# Mutational analysis of a minibinder against a stress-response A/B barrel protein

Target, a stress-response A/B barrel domain-containing protein from Bacteroidota: MIHHIVMFKLSDTENRALKEHNKRELKKRLEALPPKIDVIRSMEVGINVKESPRAFDVVLVSTFDNLDDLETYRVHPAHQEVVSYVGQIREQTASVDYEM

Starting binder: QSVYINLRFDGNDLQLAIKGPGAAALRAAYNYLMDQAKNSDEYTEEQKEAMLGVAEVLLAIIERYEKKEKKKKKKKQ

Predicted structure:
């Protein structure tokens, strides 16, 4: 089983309400993927409640049966729409892939 | 058993692949990130901050697996 974890740090804005909206919107878009992409075995999205300069804002924790399925997810049009949205609002991402 | 750790940056975006047995591989990756963030001359401060952030998440994952393993041992006793 492949664990795919993505951490998102969203761009700072002068408007705190906008940043909080963007966190919730990202979570909503990510959570809409499992019904559209059959290879997603599990997906959980969390918004970080801890404020720290080093902290990521949103975390995605997902699983796939194998690396081929993870690649199917990566190239899927529904996922690519989310990637495009992320590109507008992110400062930084980090991903971790491991088998367990 | 071997542990393989592949760390890449695309600008400030971090990609980490970990292969190896169980939570020990995750802990090896955690230790690697902490060492690189503290001691390496090859990364920017922003990249090192990302390493520390990822290490924090890895530690949380490792602790979840270790807690789960303790629970299994209690059930077998």
């Amino acid at each position: 089983m492949i664990h795919h974890i993505v951490m998102f740090k969203l761009s700072d804005t002068e408007n705190r309400a906008l940043k909080e909206h963007n966190k919730r919107e990202l979570k909503k878009r990510l959570e809409a993927l499992p019904p559209k992409i059959d290879v997603i075995r599990s997906m959980e999205v969390g918004i970080n409640v801890k404020e720290s300069p080093r902290a990521f804002d949103v975390v995605l924790v997902s699983t796939f049966d194998n690396l081929d399925d993870l690649e199917t997810y990566r190239v899927h049009p529904a996922h690519q729409e989310v990637v495009s949205y992320v590109g507008q609002i992110r400062e930084q991402t980090a991903s971790v892939d491991y088998e367990m | 058993q071997s542990v393989y750790i592949n760390l890449r940056f695309d600008g400030n975006d971090l990609q980490l692949a970990i292969k190896g047995p169980g939570a020990a591989a995750l802990r090896a990756a955690y230790n690697y990130l902490m060492d690189q963030a503290k001691n390496s001359d090859e990364y920017t401060e922003e990249q090192k901050e990302a390493m520390l952030g990822v290490a924090e998440v890895l530690l949380a994952i490792i602790e979840r697996y270790e807690k789960k393993e303790k629970k299994k041992k209690k059930k077998k006793q």

The site centered on the target's strand from Glu91 to Met100, together with its Ile5, Met7, Arg54, Phe56 and Arg90. The binder's second strand paired with this strand through backbone hydrogen bonds, while its helices packed against nearby side chains. All structures and outcomes here were computed, not measured. Each variant was made from the current lead, initially the starting binder.

1. The Asn12Asp/Leu52Tyr variant was predicted to be about as good as the starting binder and was not retained. Binder loop residue Asp12 preserved the backbone hydrogen bond to target Gln92, and Tyr52, in the second helix, packed against target Arg54 as leucine had. The salt bridge from binder Glu49 to that arginine disappeared with little net effect.

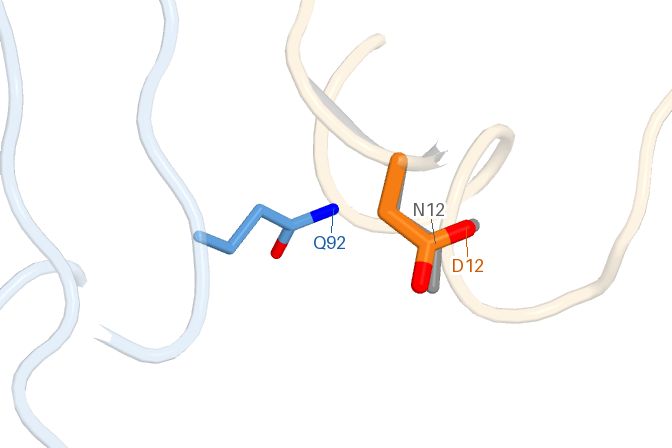
Asn12Asp beside target Gln92, with the old side chain gray, the new one orange and target residues blue. Here and below, any dashes link polar atoms that lie close in one sampled model; the text goes by what most predictions agree on, which may be fewer bonds.

2. Against the current lead, Leu14Lys/Ala50Tyr was predicted to give a much poorer binder. Binder Leu14 had paired with target Thr93 and Ser95 and packed on Ala94, whereas lysine made no steady contact. In the second helix, Tyr50 reached target Lys9, Phe56, Glu91 and Gln92, but the binder shifted, bringing its first strand against target Asp97.

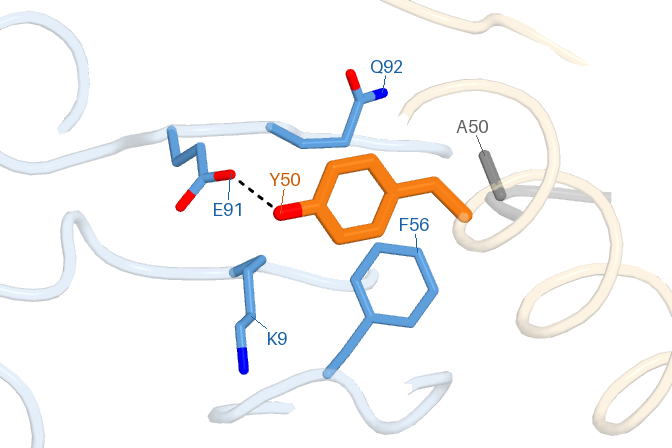
Ala50Tyr with target Lys9, Phe56, Glu91 and Gln92.

3. Introduced into the binder, Leu14Glu/Tyr65His severely compromised the predicted affinity. Binder Glu14 lost leucine's contacts and the pose moved again, suggesting that either charge was unwelcome beside target Ala94. His65, in the binder's second helix, still touched target Met100 but lacked tyrosine's hydrogen bond to target Tyr98.

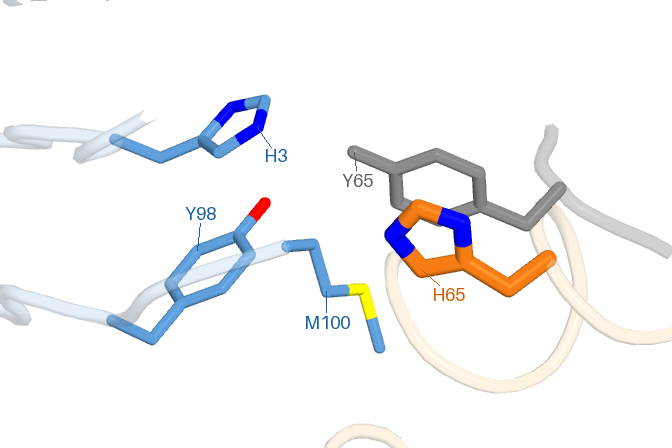
Tyr65His with target His3, Tyr98 and Met100.

4. Following Leu16Asn/Val54Arg, the modelled complex was far less stable, and no reliable binding arrangement emerged. Binder strand residue Leu16 had packed on target Val96, and helix residue Val54 on target Met7. Burying polar or charged groups against these nonpolar side chains was probably costly, although the two effects could not be separated.

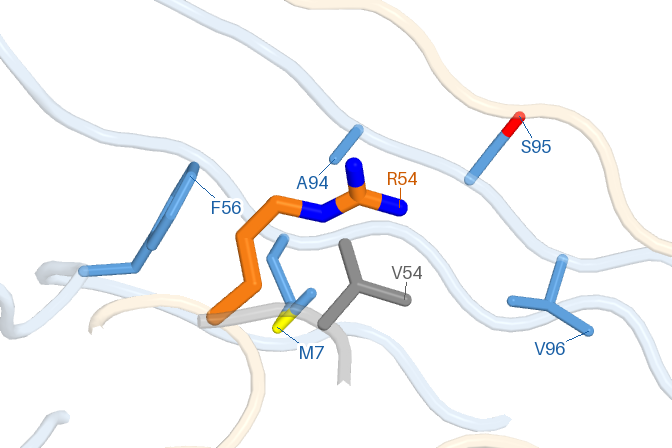
Binder Val54Arg with target Met7, Phe56, Ala94, Ser95 and Val96.

5. The prediction for Asp13Asn/Ile18Leu, both in the pairing strand, was detrimental. Binder Asn13 kept a hydrogen bond to the backbone of target Thr93 but, being neutral, lost the salt bridge to target Arg90. Leu18 remained paired with target Asp97 and added packing on Tyr98, so the missing charge seemed the likelier cause.

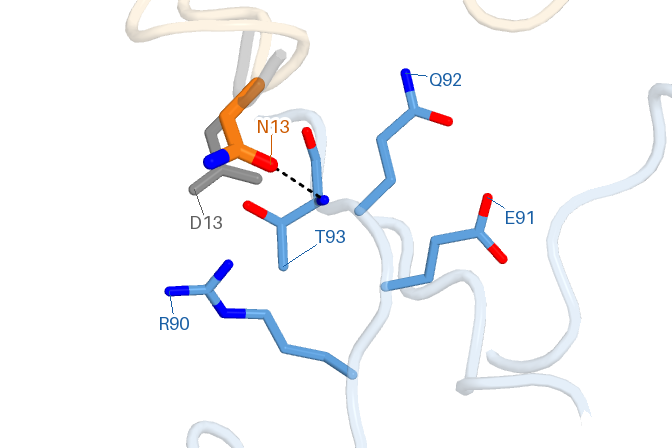
Asp13Asn with target Arg90, Glu91, Gln92 and Thr93.

6. Compared with the current lead, Glu46Lys/Glu49Asn was predicted to yield a better binder, and it became the new lead. In the second helix, Glu46 had only grazed target Gln92; lysine formed a backbone hydrogen bond to it and a salt bridge with target Glu91. Binder Asn49 exchanged the salt bridge with target Arg54 for a hydrogen bond to its backbone. Either mutation could have supplied the gain.

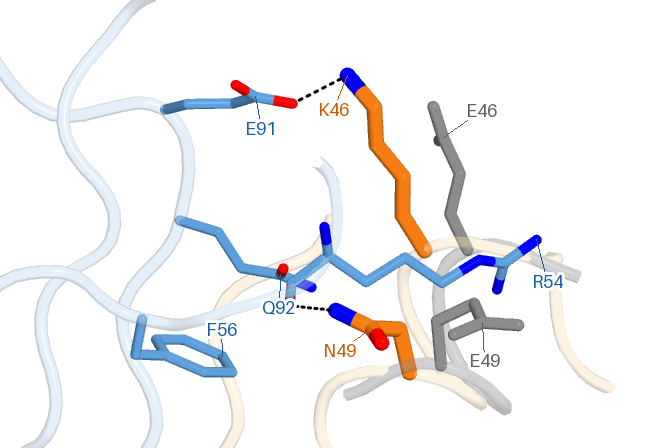
Glu46Lys and Glu49Asn with target Arg54, Phe56, Glu91 and Gln92.

7. Val54Ile/Ile61Ala improved the predicted affinity and was carried forward with Lys46 and Asn49 as the current lead. Binder Val54 had contacted target Met7 and Val96, and the larger isoleucine also reached Ala94 and Ser95. Farther along the helix, Ala61 gave up most of the packing on target Tyr98. Fuller filling of the nonpolar patch plausibly explained the gain, though neither mutation was tested alone.

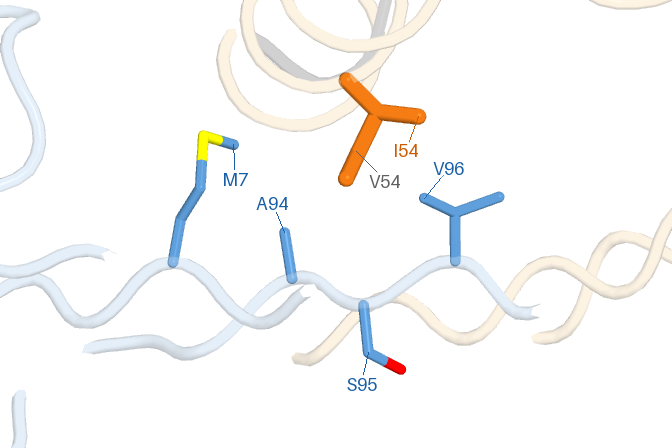
Binder Val54Ile with target Met7, Ala94, Ser95 and Val96.

8. With Leu14Pro/Ile54Arg, the complex was predicted to be much less stable and had no dependable pose. Proline lacks the amide hydrogen needed for regular strand pairing, which Leu14 had maintained with target Thr93 and Ser95. Arginine again brought a charge to the patch around target Met7. Either could have disrupted docking.

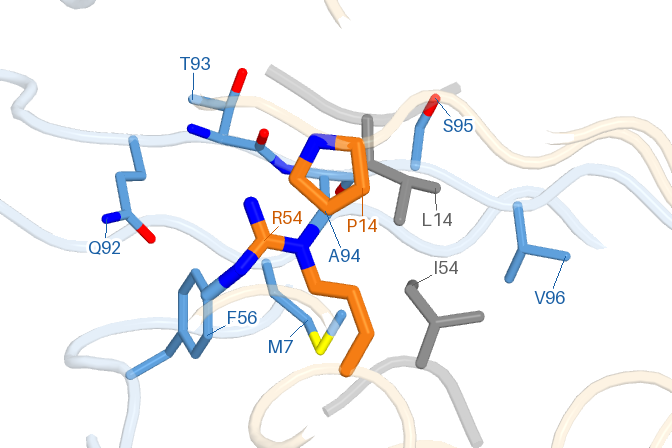
Binder Leu14Pro and Ile54Arg with target Met7, Phe56 and Gln92 through Val96.

9. For Asn12Ala/Ala23Leu, the computed verdict was strongly detrimental. Binder Ala12 lost its hold on target Gln92, while Leu23, in the first helix, remained at the fringe of target Met100. The binder shifted, and its Asp13 and Leu14 lost their bonds to target Arg90 and Thr93. Since aspartate had been tolerated at position 12, a small polar side chain may have supported this loop.

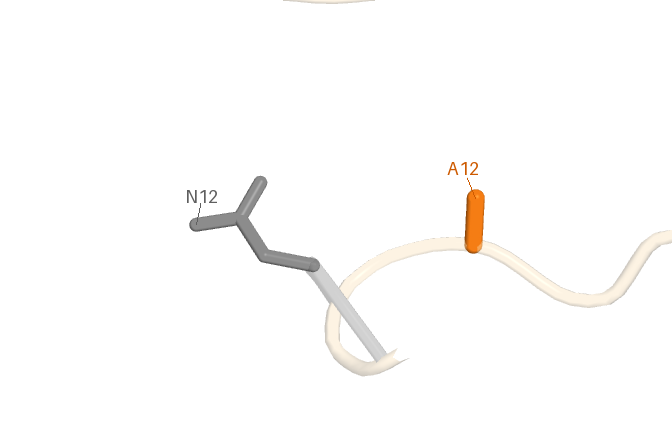
Asn12Ala, with the earlier binder overlaid on the variant's pose and no target residue drawn.

10. Relative to the current lead, Asn12Leu/Leu26Glu was expected to bind far more poorly, and its placement was uncertain. The binder again lost its polar side chain beside target Gln92. In the first helix, a carboxylate replaced the leucine that had packed on target Tyr98 and Met100, a likely mismatch for that largely nonpolar surface.

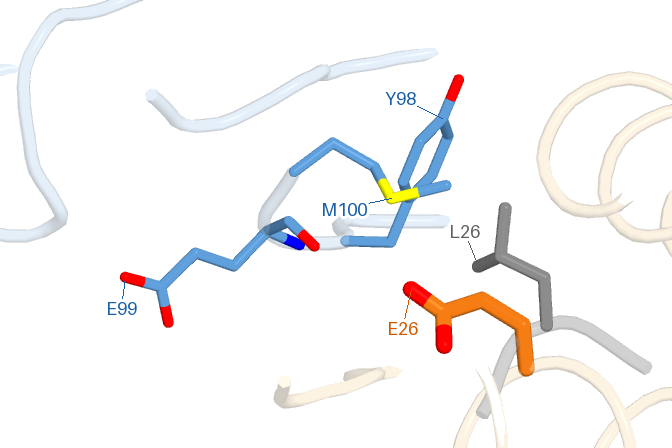
Leu26Glu with target Tyr98, Glu99 and Met100.

11. Introducing Leu14Val/Leu26Tyr sharply reduced the predicted affinity. Binder Val14 preserved strand pairing but no longer packed on target Ala94, and binder Ile54 lost contact with target Met7. Tyr26 retained the packing on target Tyr98 and Met100 and added a hydrogen bond to the Glu99 backbone. Looser nonpolar packing may have contributed, but the contacts did not fully explain so large a decline.

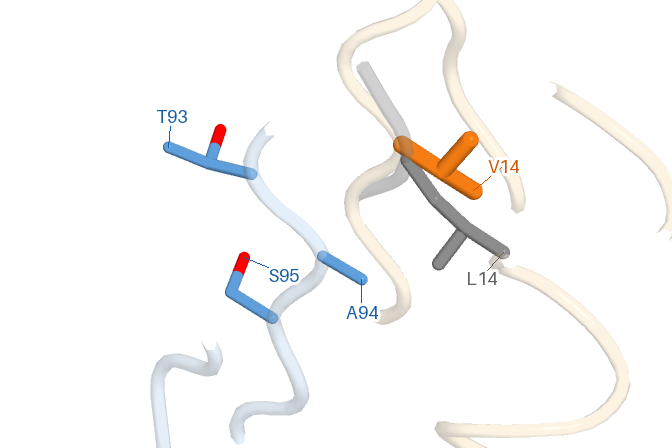
Leu14Val with target Thr93, Ala94 and Ser95.

12. After Asn49Ile/Ile54Lys, the modelled complex was far less stable and could not be positioned reliably. Isoleucine at binder position 49 had no side-chain group to hydrogen-bond to the backbone of target Arg54. Lysine, like arginine before it, placed a positive charge where the binder had covered target Met7 and Val96.

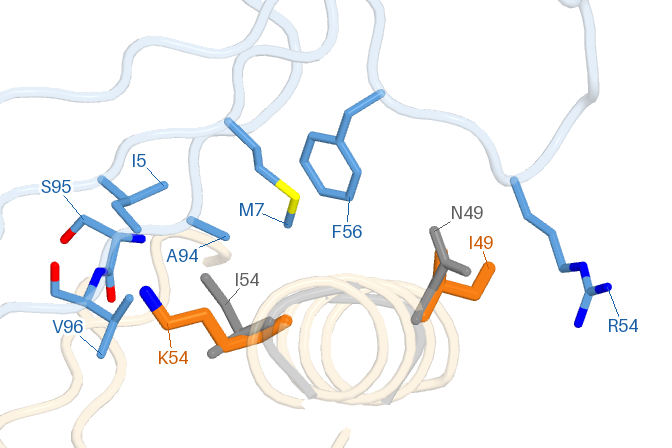
Binder Asn49Ile and Ile54Lys, overlaid on the earlier design's pose, with target Ile5, Met7, Arg54, Phe56 and Ala94 through Val96.

13. The Asp13His/Asn49Met variant was predicted to be highly detrimental. Binder His13 hydrogen-bonded to target Thr93 and Ser95 but gave up the salt bridge to Arg90. Met49 packed on target Arg54 without bonding to its backbone, and binder Asn12 lost its contacts with target Gln92. The new contacts apparently could not replace these polar anchors.

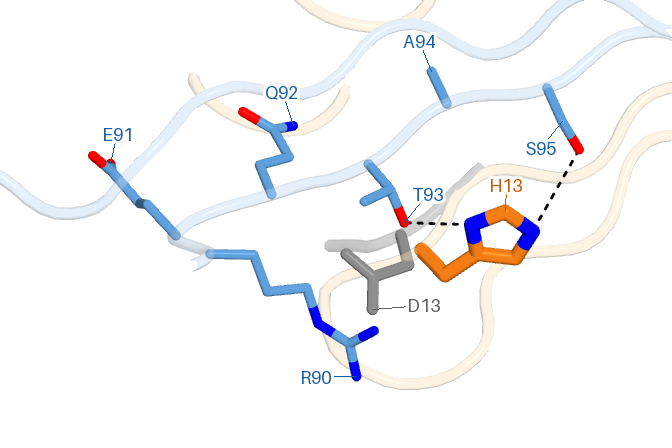
Asp13His with target Arg90 through Ser95.

14. Set against the current lead, Gly22Phe/Leu58Glu was predicted to make a much poorer binder, with no trustworthy pose. Binder loop residue Gly22 had lain just within reach of target Met100, and phenylalanine may have crowded that position. Glu58, in the second helix, substituted a charge for the leucine packed on target Val96.

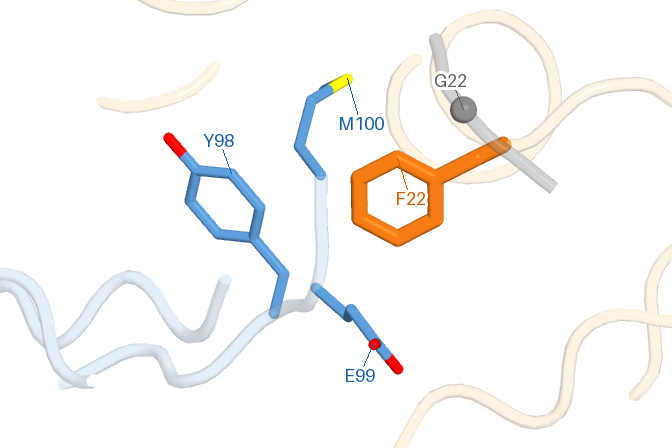
Gly22Phe, overlaid on the earlier design's pose, with target Tyr98, Glu99 and Met100.

15. With Gly22Ala/Lys46Pro in the binder, the predicted affinity was essentially conserved, and the lead stood. Binder Ala22 gained packing on target Met100. Pro46 kept the backbone hydrogen bond to target Gln92 but lost the salt bridge to Glu91. Either that bridge contributed little or the added packing offset its loss.

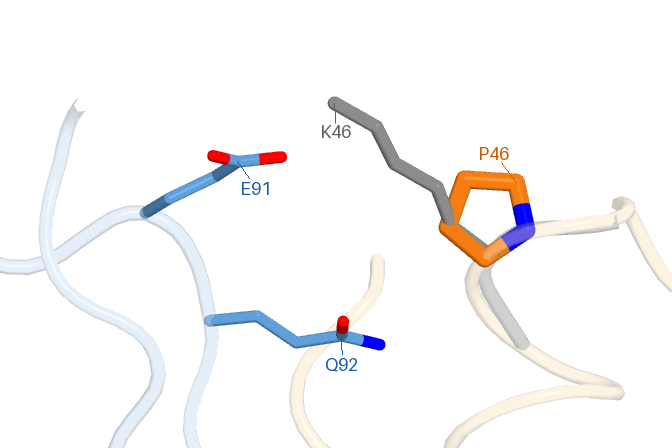
Lys46Pro with target Glu91 and Gln92.

16. Following Leu16Phe/Ala50Pro, the complex was predicted to be less stable. Binder Phe16 retained leucine's pairing with target Ser95 and Asp97 and its packing on Val96, while Pro50 pressed more closely on target Phe56 and Gln92 than alanine had. These contacts left the decline unexplained, although proline may have strained the second helix.

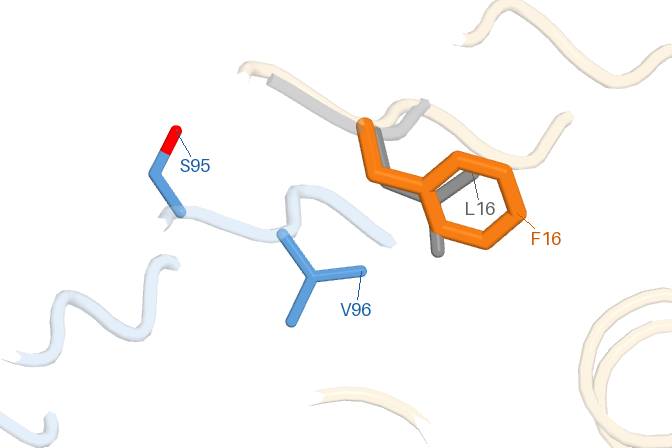
Leu16Phe with target Ser95 and Val96.

The best design was variant 7, carrying Glu46Lys/Glu49Asn/Val54Ile/Ile61Ala. It was predicted to bind far better than the starting binder, with a confidently modelled interface.

Final binder: QSVYINLRFDGNDLQLAIKGPGAAALRAAYNYLMDQAKNSDEYTEKQKNAMLGIAEVLLAAIERYEKKEKKKKKKKQ

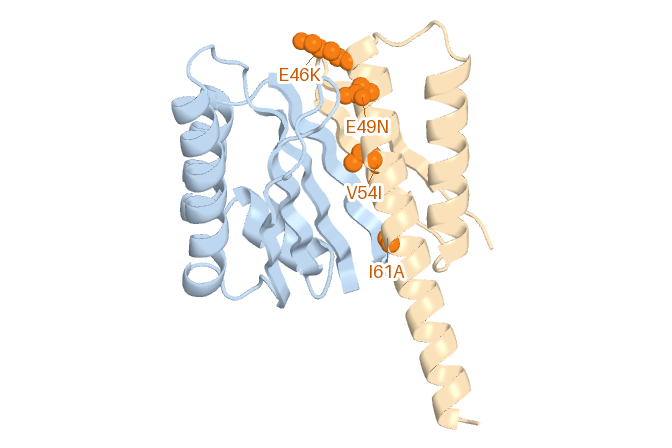
The final complex, with the target pale blue, the binder pale orange and side chains that differ from the start as orange spheres.

For this target, the predictions favored a binder strand paired with target Thr93, Ser95 and Asp97, with leucines at binder positions 14 and 16 covering target Ala94 and Val96. Nonpolar helix residues completed the core: binder Ile54, Val57 and Leu58 over target Ile5, Met7 and Val96, and binder Leu26 against target Tyr98 and Met100. Alanine sufficed at binder position 61.

At the rim, the models preferred binder Asp13 opposite target Arg90, asparagine or aspartate at position 12 beside target Gln92, and Asn49 at the backbone of target Arg54. Binder position 46 accepted lysine or proline. Because mutations came in pairs, individual preferences remained inferences. The predictions argued against charges at binder positions 14, 26, 54 and 58, proline in the pairing strand, and nonpolar replacements at positions 12 and 49.